Side-chain changes in a minibinder against a GNAT family acetyltransferase

The target was a GNAT family acetyltransferase, or possibly one domain of it, from the Terrabacteria group. The site comprised one face of a helix, the neighbouring strands and loops, and the acidic end of the chain.

Target sequence: MNNIRLLNQNDLDSYIELMKFGHHNYEWDRYYLENVSIDRLKTILSNHTDYWNIFGAFEDDELVATCTLKQMNYVGKCHKAILENNFVKNNDEIVNRELINHIIQYAKEQNIETLMIAIASNNISAKVFFSSIGFENLAFEKNASKIGNEYFDENWLIYSTTESSD

Starting minibinder, 88 residues: GLKRLELSHRRARSVANLLKDMVEDLKKQPNEDDRKKALGQAKTAMKETKNFYKIAKKSDVSDKDKKAFKKGFKSFYKQLKESYEQLQ

Predicted complex (target, then binder):
């Protein structure tokens, strides 16, 4: 079964490989891969902070899914976090569900009450996936990201770690 | 209780609105895999919303609230069914 843990500097090559060969249904994540600095990734992976945690799911020592949890670190907003950079090998929804549920549990333990994710508006696969976990529609953001001279609309989805639905 | 019905109402509204948007996006840019995923979600949401209606019907909230929630879930079910039919 999958081992889920925080990534560290020894996972850098695996992280880069996953970004290159993982399924990219998220156009922002694809453009992130094309523009991220290797030196910056090294620094992030070496120096996890209380507010920036990169999680990975491993299958037989192979990194097969990743997702970043960024806790907001501004006064009055520390109860909130954003999910970013969700890369999944072969679009394996079972592994990705295990990973996202692990991060949700971690967030609860860190007293994070609200999780948010911005998804490209045309990314139906991601909307279905996160909705199936319990994320709900929060807002539409026109021209939410700019990559080169192209603009992308995004939908924000939200999950409450403190509310329950029986 | 009332909180359970409120959370269920918000859930049903969210999924119904997301599916309506997905149907419109698929008209602009058809994709068979996306259509199948959206179709599956529509089917699941219809079943879920029907269950919320049953819960509202048997709830111990006021008659006024019970009537309002039942009407709301019925409306969301109709919207979900329309999305489902367009995705088939």
């Amino acid at each position: 079964m999958n081992n889920i843990r925080l990534l560290n500097q020894n996972d850098l090559d695996s992280y880069i490989e996953l970004m290159k060969f993982g399924h990219h249904n998220y156009e922002w994540d694809r453009y992130y891969l094309e523009n991220v600095s290797i030196d910056r990734l090294k620094t992030i992976l070496s120096n996890h902070t209380d507010y920036w945690n990169i999680f990975g799911a491993f299958e037989d020592d192979e990194l097969v899914a990743t997702c970043t949890l960024k806790q907001m670190n501004y006064v009055g907003k520390c109860h909130k976090a954003i999910l970013e950079n969700n890369f999944v090998k072969n679009n394996d929804e079972i592994v990705n569900r295990e990973l996202i549920n692990h991060i949700i549990q971690y967030a609860k333990e860190q007293n994070i009450e609200t999780l948010m994710i911005a998804i490209a508006s045309n990314n139906i696969s991601a909307k279905v996936f996160f909705s199936s976990i319990g994320f709900e529609n929060l807002a539409f953001e026109k021209n939410a990201s700019k990559i080169g001279n192209e603009y992308f609309d995004e939908n924000w989805l939200i999950y409450s770690t403190t509310e329950s639905s029986d | 209780g009332l909180k359970r019905l409120e959370l269920s109402h918000r859930r049903a509204r969210s999924v119904a609105n997301l599916l309506k948007d997905m149907v419109e996006d698929l008209k602009k840019q058809p994709n068979e895999d996306d259509r199948k995923k959206a179709l599956g979600q529509a089917k699941t949401a219809m079943k879920e919303t029907k269950n919320f209606y049953k819960i509202a019907k048997k709830s111990d909230v006021s008659d006024k609230d019970k009537k309002a929630f039942k009407k709301g879930f019925k409306s969301f079910y109709k919207q979900l069914k329309e999305s489902y039919e367009q995705l088939q």

All structures and binding effects described here were predicted by computation, and none was measured.

The binder met the site with its first two helices. Helix 1 ran from target E163 and E136 to the nonpolar patch formed by target I124 and V128, while helix 2 lay against target I124, S125, V128 and S131. Each trial made one change to the reference, the best design up to that point.

In the first trial, with R10Y, the binder was predicted to hold the target far less firmly than the starting design did. Binder R10, in helix 1, had formed salt bridges with target E136 and E163, and the variant could not be placed reliably on the target. A neutral tyrosine presumably could not replace a positive charge shared between two carboxylates.

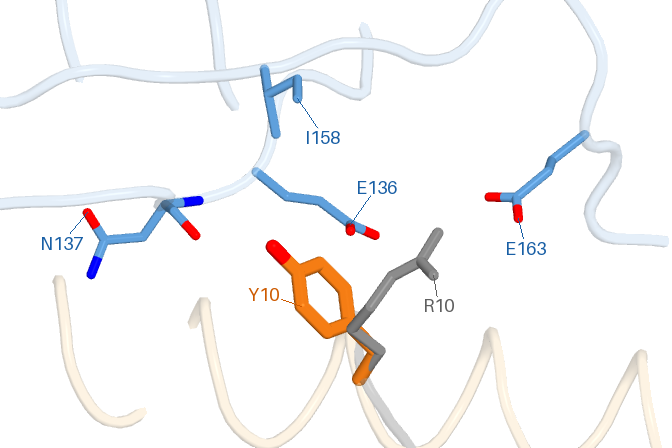
R10Y laid onto the reference pose, with the old side chain gray, the new one orange, and target E136, N137, I158 and E163 blue. These views use one predicted model apiece and draw its polar contacts as dashes; a bond that most other predictions lack is treated as absent in the text.

With D34V in place, the modelled binder fell far short of the reference. Binder D34, in helix 2, had rested against target I124, and the variant had no dependable binding geometry. Valine would ordinarily suit an isoleucine neighbour, so this contact did not explain the loss.

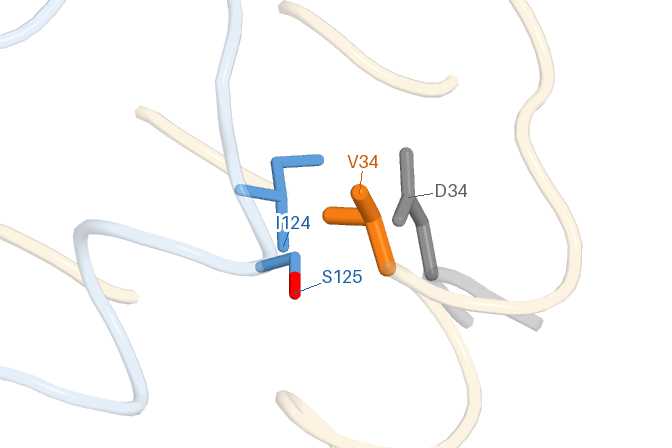
D34V laid onto the reference pose, beside target I124 and S125.

The predicted interaction between the target and the M22D variant suffered greatly. Binder M22, in helix 1, had lain across target I124, K127 and V128, and no convincing complex emerged with aspartate. A short, charged side chain probably covered this largely nonpolar surface poorly and was costly to bury.

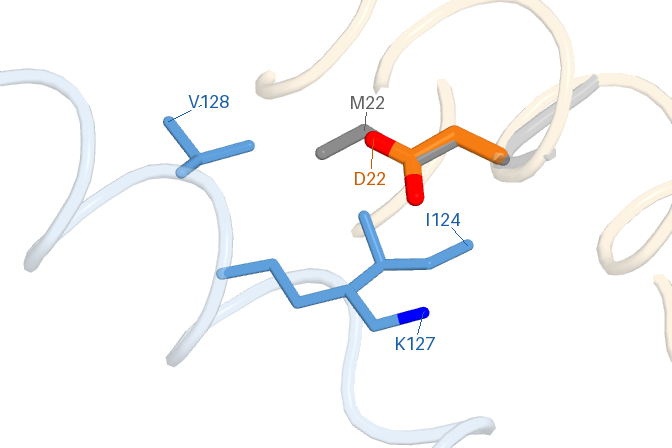
M22D overlaid on the reference pose, with target I124, K127 and V128.

In the calculations, R11K appeared to compromise binding. Binder R11, in helix 1, had made a hydrogen bond to the backbone of target S131, whereas the placement of the lysine variant was uncertain. Since the charge was retained, the reach or hydrogen-bonding geometry of arginine seemed to matter.

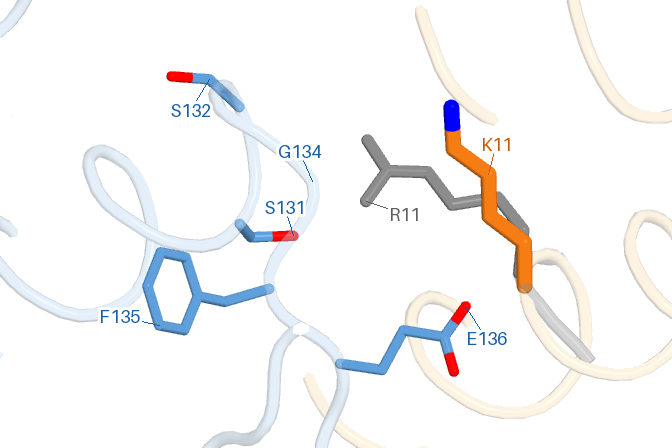
R11K near target S131, S132, G134, F135 and E136.

With L26E, predicted binding went down sharply. Binder L26, late in helix 1, had made a nonpolar contact with target I124, and the variant found no well-defined position. As with M22D, the likely cause was a carboxylate brought against a hydrophobic surface.

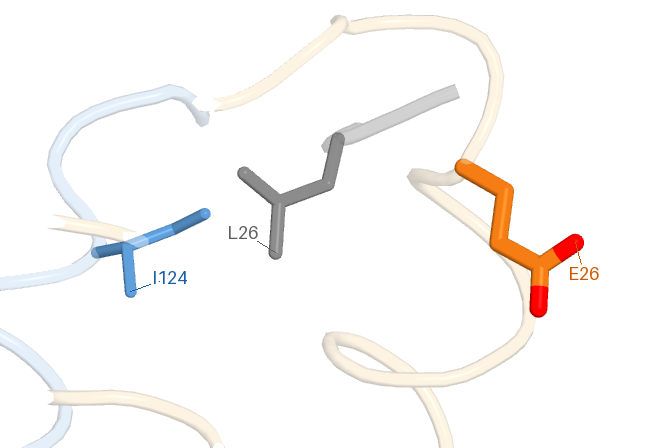
L26E laid onto the reference pose, next to target I124.

With Q29P, the binder was computed to hold the target much less firmly. Binder Q29, in the loop after helix 1, had only grazed target N122, yet the variant gave no reliable complex. So slight a contact hardly explained the result, and proline may instead have distorted the loop by restricting its backbone.

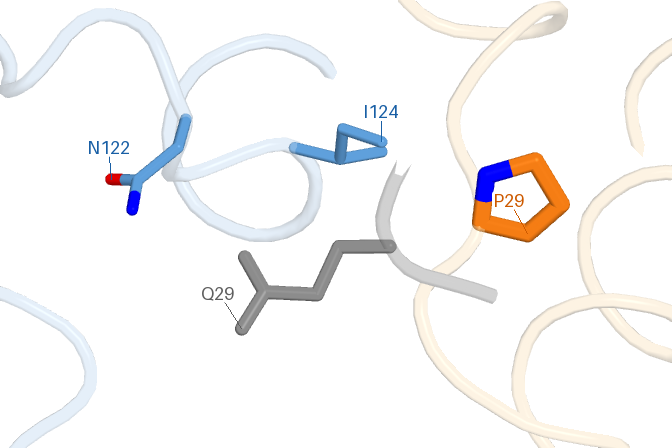
Q29P overlaid on the reference pose, near target N122 and I124.

With L7R in place, the binder was predicted to outbind the reference. Binder L7, early in helix 1, had leaned on target E163. Arginine kept that contact and added a salt bridge to target D166, while binder R11 gained a further hydrogen bond to target S131. A long, positive side chain seemed to suit the target's acidic tail, and this variant became the reference.

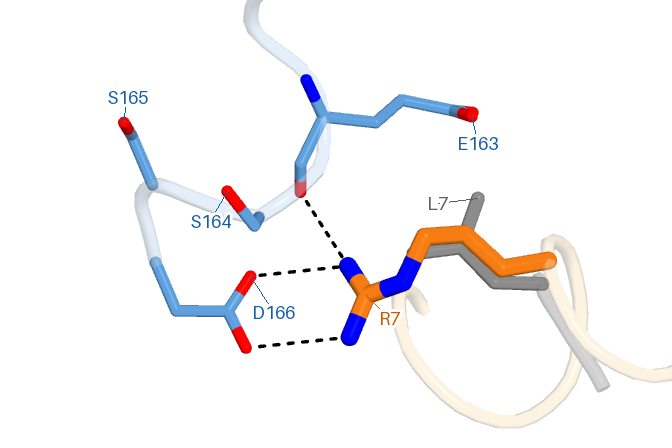
L7R beside target E163, S164, S165 and D166.

The modelled interaction between the target and the D25G variant was essentially unaffected. Binder D25, in helix 1, had brushed target S121, N122, I124 and K127, and glycine made no lasting contact. The aspartate apparently brought little net benefit, and the change was not kept.

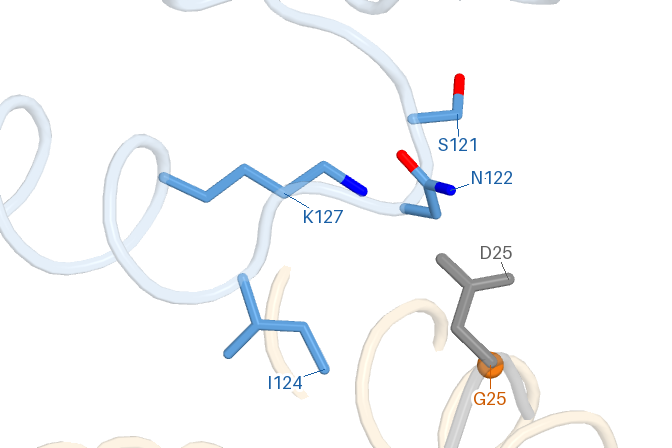
D25G near target S121, N122, I124 and K127.

In the next trial, R11M was predicted to compromise binding severely. Binder R11 had been making two hydrogen bonds to target S131, one of them to its backbone, and the variant could not be positioned with confidence. Methionine offered length without charge or a hydrogen-bond donor, which plausibly accounted for the loss.

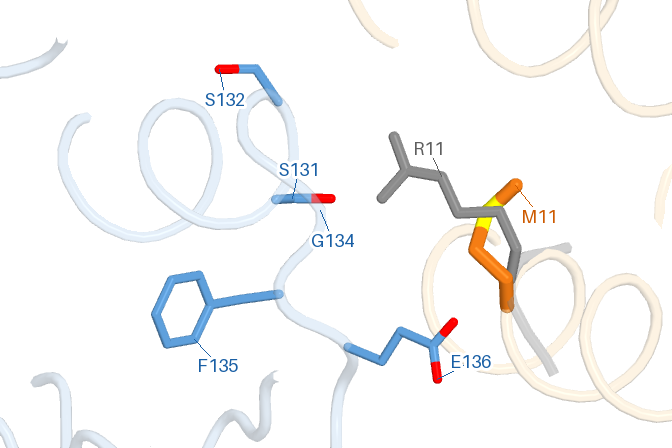
R11M laid onto the reference pose, with target S131, S132, G134, F135 and E136.

With Q41F, predicted binding went up sharply. Binder Q41, in helix 2, had touched target V128 and hydrogen-bonded to target S131, and phenylalanine packed against both. Elsewhere, binder L18 and D25 settled against target K127 and N122, respectively, and binder D21 gained a hydrogen bond to target N155, although binder K37 lost one to target S125. The ring probably covered the helix face better than the amide had. Q41F joined L7R in the reference.

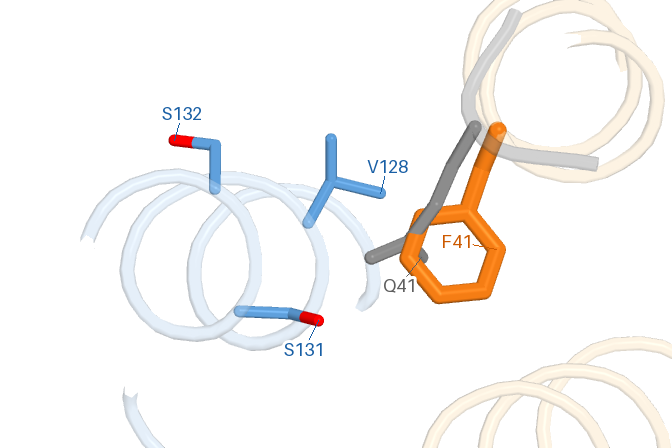
Q41F beside target V128, S131 and S132.

With R11Y in place, the modelled binder underperformed the reference. Tyrosine preserved the hydrogen bond to the backbone of target S131, but not the second bond arginine had made to that residue. Binder K37 regained its bond to target S125, while binder D21 lost its bond to target N155 and binder D25 its packing against target N122. Tyrosine thus seemed only a partial substitute.

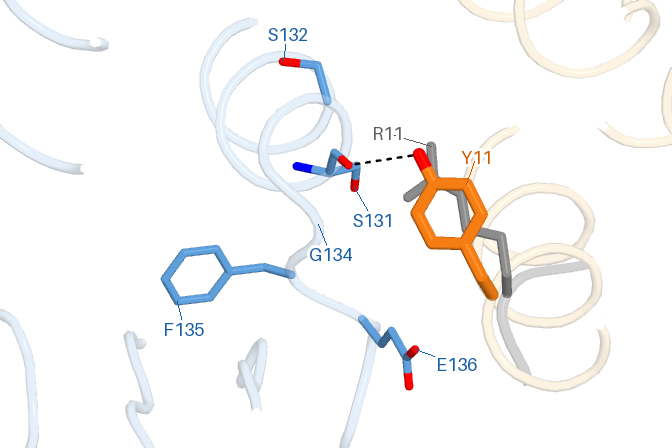
R11Y near target S131, S132, G134, F135 and E136.

The predicted interaction between the target and the D25V variant benefited. In the reference, binder D25 had lain against target N122 and formed a salt bridge with target K127. Valine gave up the bridge and packed against both target N122 and I124, while binder L18 lost its contact with target K127. Extra nonpolar contact apparently outweighed the ion pair, consistent with the earlier indifference to glycine. D25V was carried forward.

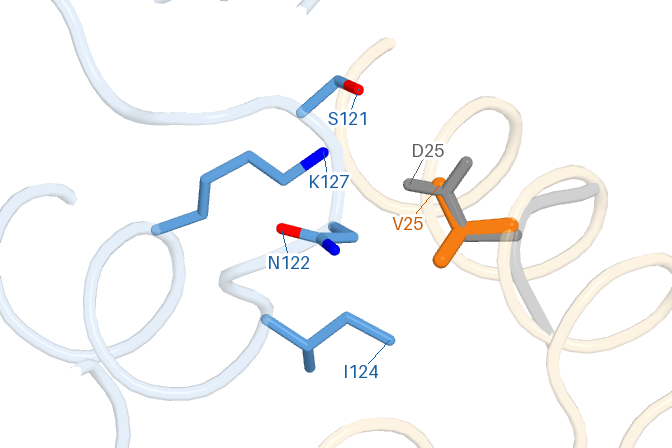
D25V with target S121, N122, I124 and K127.

In the calculations, F52Y appeared to be neutral. Neither ring at this position in binder helix 2 made sustained contact with the target, so the added hydroxyl presumably had no partner there. The reference was unchanged.

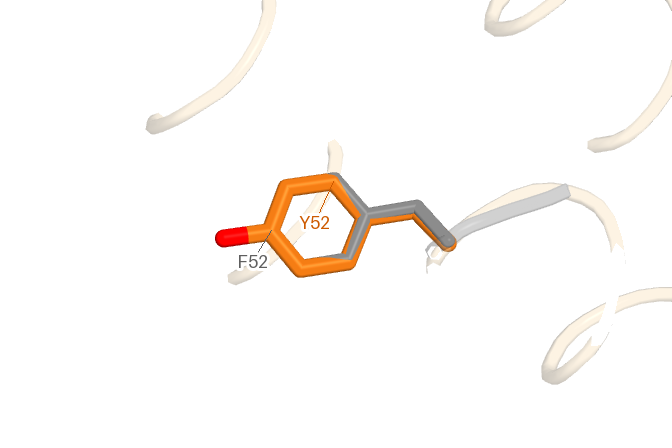
F52Y, with no target residue close enough to be drawn.

With Q29M, predicted binding stayed about level. Binder Q29 had by then acquired a hydrogen bond to target N122, and methionine made no persistent contact. The bond therefore seemed dispensable, which supported a backbone explanation for the effect of proline in this loop. Glutamine was retained.

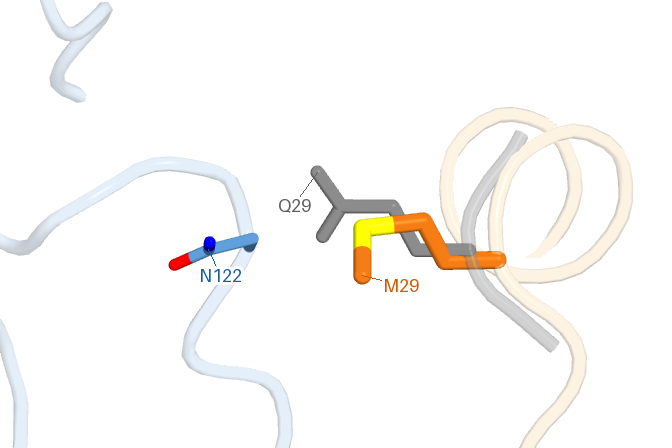
Q29M near target N122.

With R4Y, the binder was predicted to hold the target about as firmly as before. Binder R4, near the start of helix 1, had touched target D166 and formed a salt bridge with it, whereas tyrosine did not engage the target steadily. The bridge may have been redundant because binder R7 paired with the same aspartate. The change was not kept.

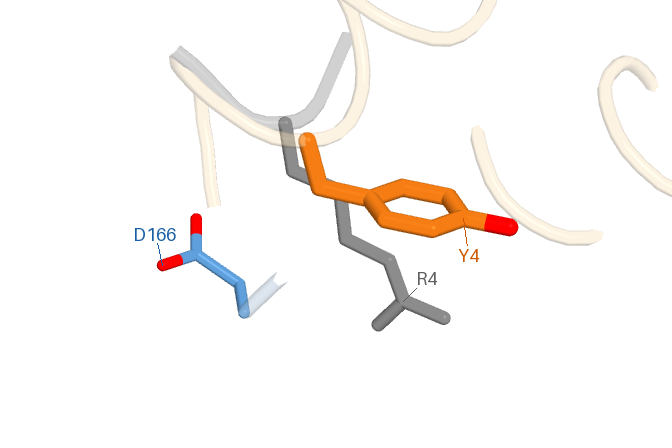
R4Y near target D166.

With R11W in place, the modelled binder fell short of the reference. Both hydrogen bonds from binder R11 to target S131 disappeared, and tryptophan merely skimmed target E136. Taken with lysine, methionine and tyrosine, this suggested that neither charge, length nor bulk alone could replace the guanidinium group.

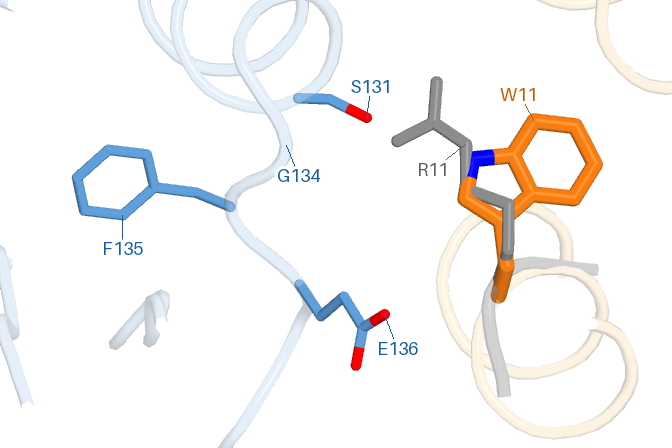
R11W beside target S131, G134, F135 and E136.

With L18Y, predicted binding dropped steeply. Binder L18, midway along helix 1, had rested on target N137, and tyrosine reached target K127 as well. However, binder R10 lost its salt bridge to target E136, and binder R11 lost both bonds to target S131. The larger ring may have shifted the helix away from these partners, and leucine was retained.

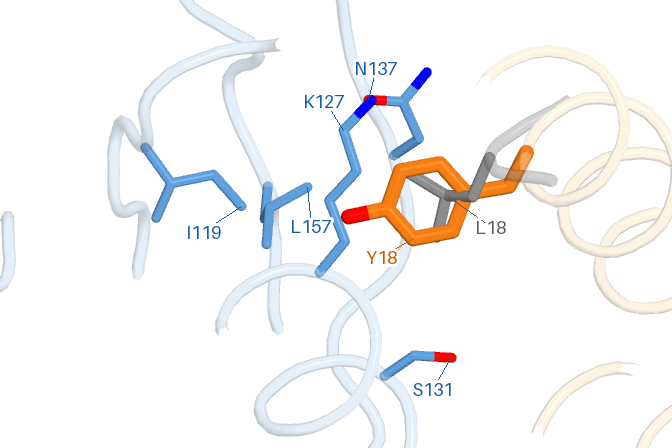
L18Y among target I119, K127, S131, N137 and L157.

The best design of the series carried L7R, D25V and Q41F. It was predicted to bind far better than the starting design, and its interface was modelled with confidence.

Final sequence: GLKRLERSHRRARSVANLLKDMVEVLKKQPNEDDRKKALGFAKTAMKETKNFYKIAKKSDVSDKDKKAFKKGFKSFYKQLKESYEQLQ

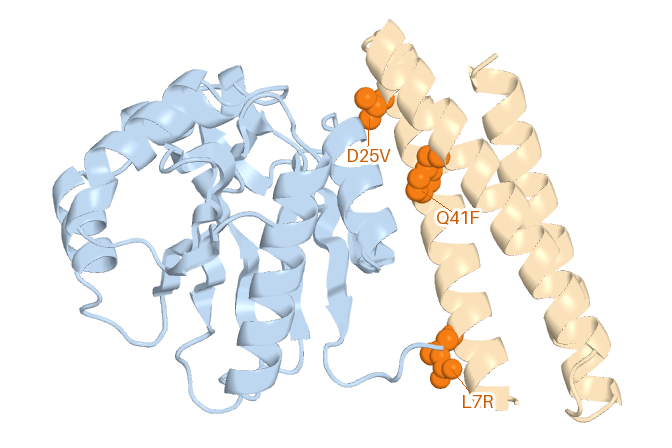
The whole final complex, with the target pale blue, the binder pale orange, and the side chains that differ from the start as orange spheres.

Overall, the predictions favored a binder that met the acidic end of the site with arginines: R7 against target E163 and D166, R10 between target E136 and E163, and R11 hydrogen-bonded to the nearby target S131. Over target I124 and V128 they favored nonpolar side chains, supplied by binder M22, V25, L26 and the ring of F41. Between these regions, leucine was preferred to the bulkier tyrosine at binder position 18, while binder positions 4, 29 and 52 each tolerated a substitution without gain.

The changes to avoid, according to the predictions, were replacing binder R10 or R11, putting acidic residues at binder positions 22 or 26, introducing proline at position 29 of the binder's loop, and exchanging binder D34 for valine. Added packing was favored where it left the arginine contacts intact.